# Minibinder swaps against chromophore lyase CpcS/CpeS 1

The target was chromophore lyase CpcS/CpeS 1 from *Paulinella chromatophora*. The site lay mostly on β-strands, where hydrophobic side chains mixed with serines and charged residues, and extended into nearby loops.

Target sequence: MYGYPVTTVFPPVSIEDFLSLSIGHWISLRSQFKCSSIDDNWHSSERGDIKLALGPSDNSNTRNLAISMGSQYAMKLEFFLDGRLQSENCIIGTWQIWPDGSLELSYHDANGNEQCERIWFMKTNLRLRSTVAFNQDGTLRQASFCSEIRRVTKHKL

Starting binder, 65 residues: MSEKAYRKLLEFKNSDSPLVRSWAKRVLKELKEGDDEDFIEYIEELLEPGNSDEFLSKVRMIVRR

The two are predicted to dock like this:
């Protein structure tokens, strides 16, 4: 029996399908807004390259995503089936998939600051990501919005 | 890029949301500097009326928190 189904199920309804659809090389177009004592409306935008791959898994109760950004940065996220989110052997927060097909991540970053992200596919090759980060005192530190556009293999030209 | 998508992009450049404005400025820069056909196609798809409304809805969710 040859490949069936031919296309991915859309939108993904499980963490396995969500992570599987996430694999690839992505152009990231991020805009962000930072709060500061000097300029409360500081804005910036940037382009990035993101590589997402399925990471090794002991096949217990985790699904692993390896994330590379540029040549210098790599990380892994481990998604436990019970909703726990882990990085570098530490539970950093939680994940859930909402009825609209979006993945929510709620976690603390390396500095202990709370972050909440929502990620969803508009199309197979187009993702959107929203992120809100808070200072440890609970005040808003940063908000960002990102569109992620999958590179086709021809970017190797 | 289609004229309809370009007009929507200019609307976004004048959005009352600084996140949307910043995003639109970056997209315009990328369109000027490069001609990745898949990039253009996906930006046009994002800017279609139903998709662009969802885009704006998600951005507004960021601010409401």
């Amino acid at each position: 029996m040859y490949g069936y189904p031919v296309t991915t199920v859309f939108p993904p309804v499980s963490i396995e399908d969500f992570l599987s659809l996430s694999i690839g090389h992505w152009i990231s177009l991020r805009s962000q807004f930072k709060c500061s004592s000097i300029d409360d409306n500081w804005h910036s935008s940037e382009r990035g390259d993101i590589k997402l791959a399925l990471g090794p898994s002991d096949n217990s109760n985790t699904r692993n995503l390896a994330i590379s950004m540029g040549s210098q940065y790599a990380m892994k996220l481990e998604f436990f089936l019970d909703g726990r989110l882990q990085s570098e052997n530490c539970i950093i927060g939680t994940w859930q998939i909402w009825p609209d097909g979006s993945l929510e991540l709620s976690y603390h970053d390396a500095n202990g600051n709370e972050q909440c992200e929502r990620i969803w596919f508009m199309k197979t090759n187009l993702r959107l990501r929203s992120t809100v980060a808070f200072n440890q005192d609970g005040t808003l530190r940063q908000a960002s919005f990102c569109s992620e556009i999958r590179r086709v293999t021809k970017h190797k030209l | 890029m289609s004229e309809k998508a370009y007009r929507k992009l200019l609307e976004f450049k004048n959005s009352d949301s600084p996140l949307v404005r910043s995003w639109a400025k970056r997209v315009l820069k990328e369109l000027k500097e490069g001609d990745d056909e898949d990039f253009i196609e996906y930006i046009e798809e994002l800017l279609e009326p139903g998709n662009s409304d969802e885009f704006l809805s998600k951005v507004r969710m960021i601010v409401r928190r």

All structures and outcomes here were computed, not measured in an assay. Each variant made swaps in the parent, the best binder up to that point, and was compared with it.

## V27A, Y42G and I62V

This variant was predicted to bind the target far better, and it became the parent. The starting binder could not be placed reliably on the target. Now its V62, on helix 4, rested against target S130. Binder A27 on helix 2 only grazed target L29, and G42 on helix 3 grazed target L126 and I149. All three swaps removed bulk, which may have let the helices settle against the strands, but none was tested alone.

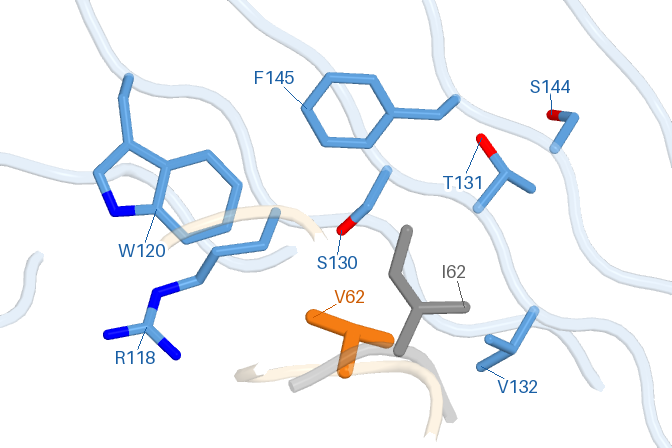
Binder I62V near target S130, V132 and F145, with the old side chain gray, the new one orange and target residues blue. Each close-up shows one of several predicted models, with close polar atoms joined by dashes; the text follows the consensus of the predictions, so the two can differ.

## R26L

For predicted binding, R26L was slightly beneficial, and it was kept. On helix 2, leucine retained arginine's contacts with target L29 and S45 and added E46. Binder S22 gained a hydrogen bond to target S45, while binder P18 left target F33. The small gain could have come from this resettling as much as from leucine itself.

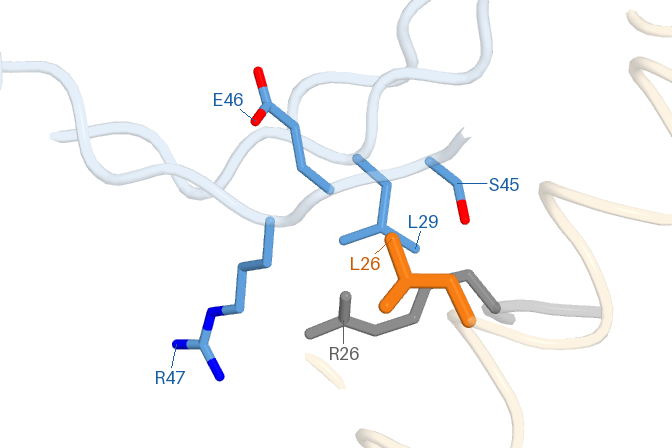
Binder R26L beside target L29, S45, E46 and R47.

## S22G, L26R and K58R

With these swaps, the modelled strength of binding grew slightly, and all three were carried forward. Binder G22 hydrogen-bonded to target S45 through its backbone, and the restored R26 reached target R47. On helix 4, R58 lay against target W120, L128 and F145 as lysine had, but added a salt bridge to target D100. Arginine's longer reach may have helped, though its share could not be separated.

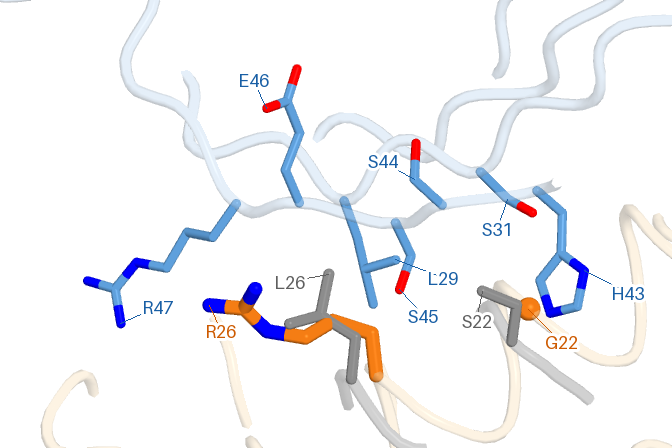
Binder L26R and S22G near target L29, S45, E46 and R47.

## N14K, S17N and E54I

The modelled interface after these swaps was plausibly more stable, and this variant became the parent. Binder positions 14, on helix 1, and 17, in a loop, had no lasting target contact before or after. On helix 4, I54 kept glutamate's contact with target M122 and added W120. A hydrophobic side chain probably suited those nonpolar neighbours, although the other swaps could have contributed indirectly.

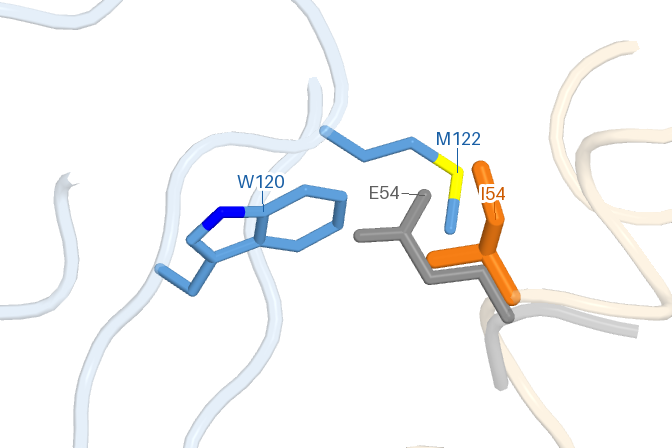
Binder E54I beside target W120 and M122.

## G22N, S52E and R58F

This variant was predicted to bind worse and was dropped. Binder F58 spread onto target R118, R129 and S130 but gave up the salt bridge to target D100. Binder N22 only brushed the target, and E52 made no lasting contact. Wider packing may not have repaid the lost charge pair, though binder W23 and D38 also lost hydrogen bonds.

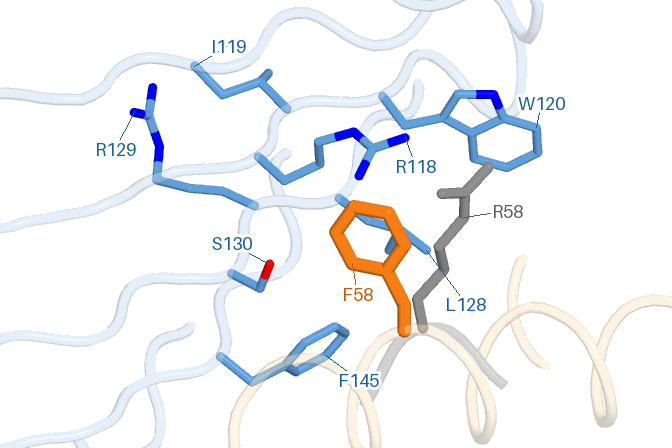
Binder R58F among target R118, W120, L128 and F145.

## W23L, D35W and R58L

For predicted binding, this combination was highly detrimental, and the parent stayed. The binder no longer had a reliable placement. In the parent, W23 on helix 2 had lain against target L29 and hydrogen-bonded to target S147, while loop residue D35 had no lasting contact. Leucines could supply neither tryptophan's side-chain hydrogen bond nor arginine's charge, so either loss may have mattered.

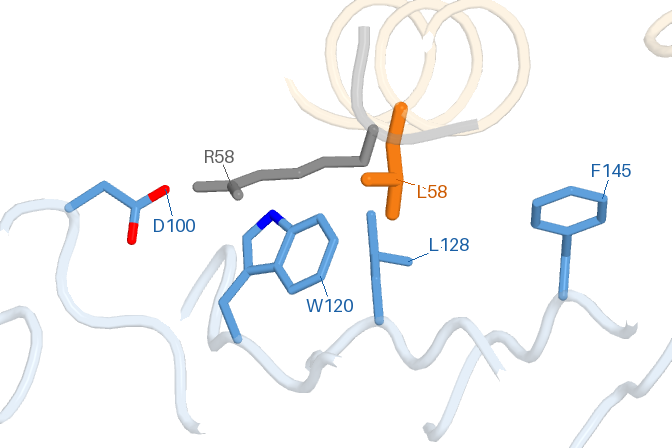
Binder R58L with target D100, W120, L128 and F145.

## W23S, A27F and V62H

Here the computed strength of binding shrank sharply, and the swaps were discarded. Binder S23 touched target W42 instead of L29 and S147, which now met binder F27. Binder H62 kept target S130 and added R118. With binder L19 losing contacts and R21 newly pairing with target D40, helix 2 appeared to have shifted, perhaps because its bulk had moved one turn along.

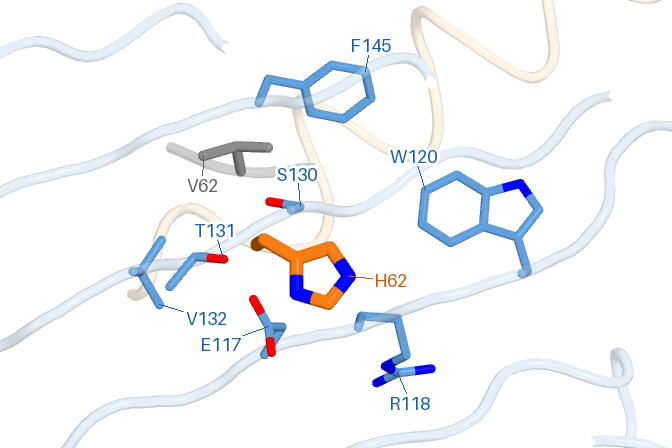
Binder V62H near target R118, S130 and F145.

## L19G, R58F and V62I

The predicted interface after these swaps was plausibly far less stable, so none was kept. Binder L19, on helix 2, had nestled among target S31, Q32, A143, S144 and F145; glycine retained only the backbone hydrogen bond to S31. Binder F58 lost target D100 and W120, while I62 added target F145. Removing the leucine was a likely cost, though not an isolated one.

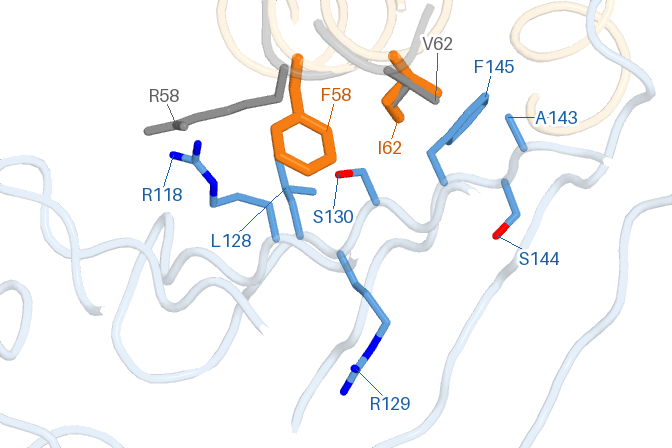
Binder R58F and V62I near target L128, R129, S130 and F145.

## R60K

The R60K variant was expected to bind about the same, and the parent kept arginine. Neither side chain at this helix 4 position held a target contact, and both were positive. Changes elsewhere, including a salt bridge from binder D38 to target K156, brought no clear advantage.

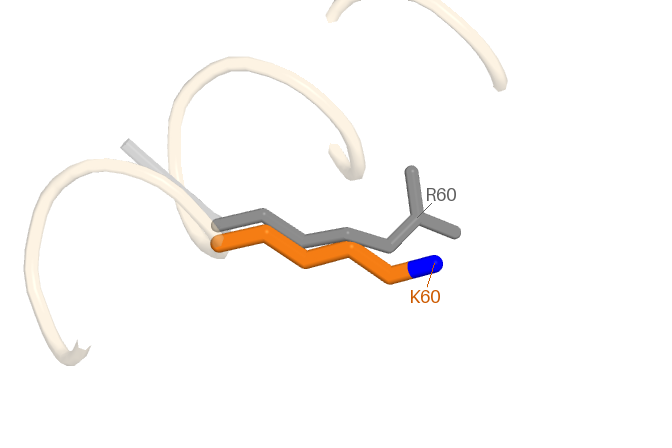
Binder R60K, with no target residue close enough to draw.

## W23I, F39V and L46Q

For modelled binding, these swaps were detrimental and were set aside. Binder I23 met target F145 but lost tryptophan's hydrogen bonds. On helix 3, V39 kept target I27 while losing L29 and I149, and Q46 traded packing against target L126 for a hydrogen bond to S147. Thinner hydrophobic coverage of the strands was a reasonable explanation.

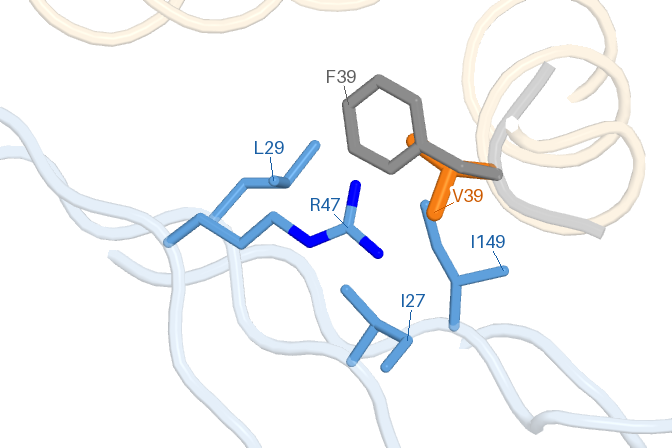
Binder F39V near target I27, L29, R47 and I149.

## D38W

For D38W, the predicted strength of binding fell steeply, and aspartate stayed. On helix 3, binder D38 had hydrogen-bonded to the backbone of target V152 and T153 and to the T153 side chain. Tryptophan lay against target I27, I149, R150 and R151 without those bonds, and binder D36 lost its salt bridge to target R151. This target loop apparently favored a small hydrogen-bond acceptor over a large ring.

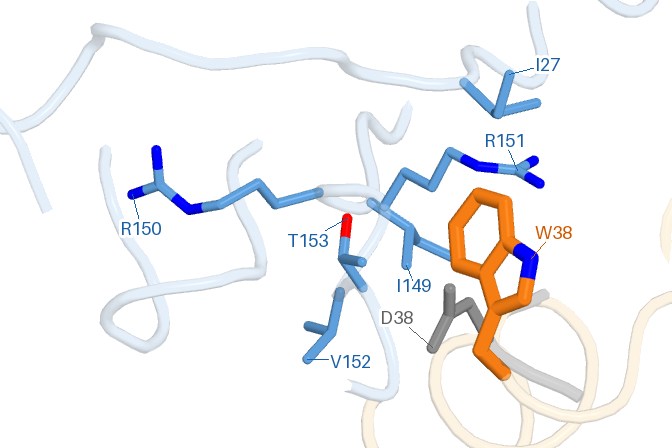
Binder D38W beside target I149, R150, R151, V152 and T153.

## A27L

The computed interface after A27L was plausibly much less stable, and the swap was rejected. Alanine had only skimmed target L29, yet leucine left the binder without a dependable placement. Together with the poor showing of designs carrying valine or phenylalanine here, this suggested little spare room, either at the interface or within the binder's fold.

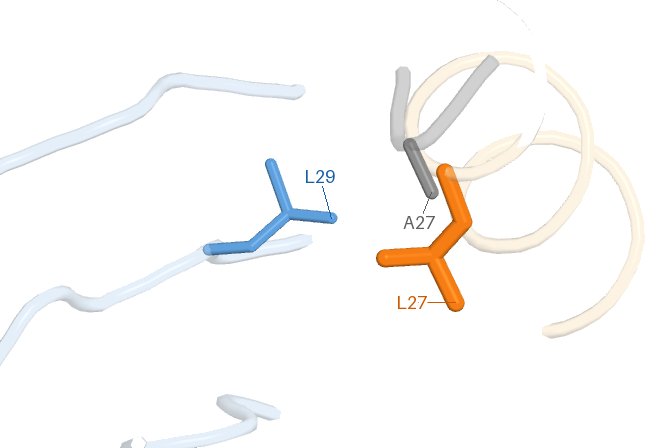
Binder A27L beside target L29.

## F39M, N51I and V59W

This variant was expected to bind worse and was not taken forward. Binder M39 kept target I27 and reached R47, but lost L29 and I149, as valine had. On helix 4, I51 moved from target M122 to K123, while W59 still touched only target F145. Losing the ring at binder position 39 may again have hurt, but the other swaps clouded that reading.

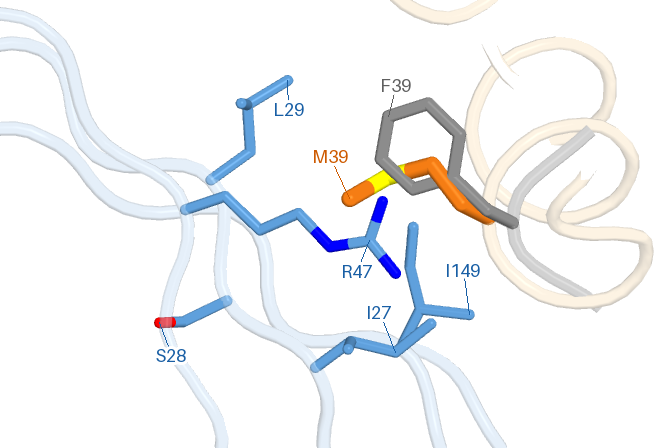
Binder F39M near target I27, L29, R47 and I149.

## K8R, W23F and N51H

For predicted binding, this set was roughly neutral, leaving the parent in place. Binder F23 held target L29 but lost the hydrogen bonds to target S31 and S147. Binder H51 kept target M122 and added K123, while R8 on helix 1 had no lasting contact. An aromatic ring at position 23 may therefore have mattered more than its hydrogen bonds, unless the other swaps compensated.

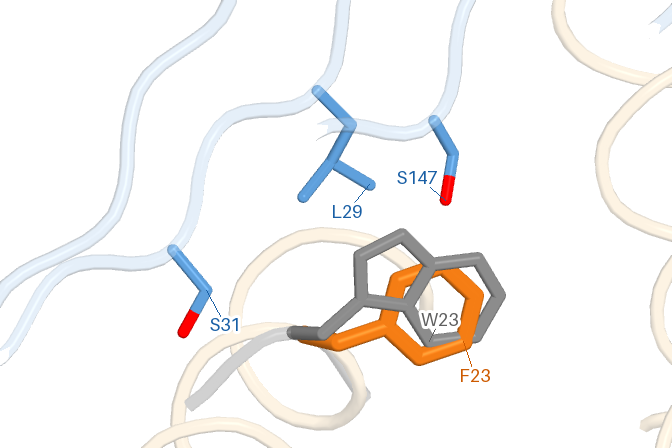
Binder W23F beside target L29, S31 and S147.

## G22S, R26Q and V62I

With these swaps, the modelled strength of binding dropped greatly, and the parent was retained. Binder S22 gained hydrogen bonds to target S44 and S45, while Q26 lost target E46 and the bond to the S45 backbone. Binder I62 added target F145, and binder R64 came near the like-charged target R118. The contacts did not clearly explain so large a drop, although every design carrying I62 fared poorly.

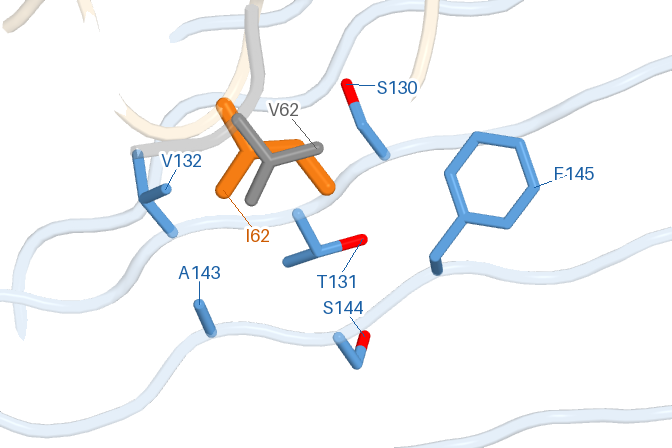
Binder V62I near target S130, V132 and F145.

## What the target wants from a binder

The best design came from the N14K, S17N and E54I variant, which also carried S22G, V27A, Y42G, K58R and I62V. It had a confidently modelled interface and was predicted to bind far better than the start.

Its sequence: MSEKAYRKLLEFKKSDNPLVRGWAKRALKELKEGDDEDFIEGIEELLEPGNSDIFLSRVRMVVRR

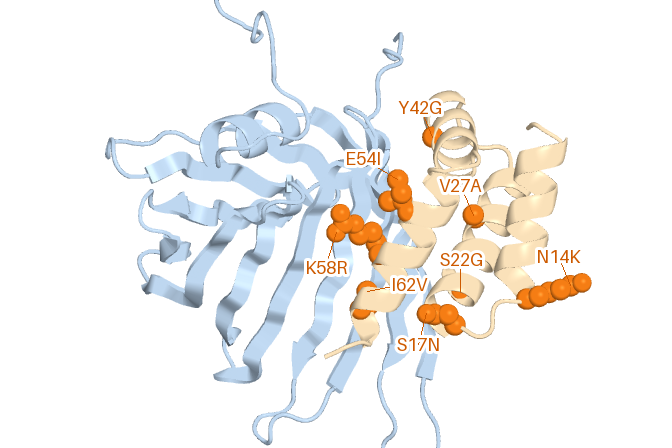
The whole final complex, with the target pale blue, the binder pale orange and side chains that differ from the start as orange spheres.

The predictions favored hydrophobic cover across the strands: binder L19 against target S31 and F145, an aromatic residue at 23 against target L29, F39 across target I27, L29 and I149, and I54 on target W120 and M122. They also favored polar anchors, with binder D38 bonding to target V152 and T153, R58 pairing with target D100, and E30 and D36 meeting target arginines.

Small side chains were preferred at binder position 27 and possibly 42, as was valine over isoleucine at 62. Single swaps argued most clearly against leucine at 27 and tryptophan at 38. Combined swaps argued, less directly, against stripping binder L19, removing the rings at 23 or 39, or giving up the positive charge at 58.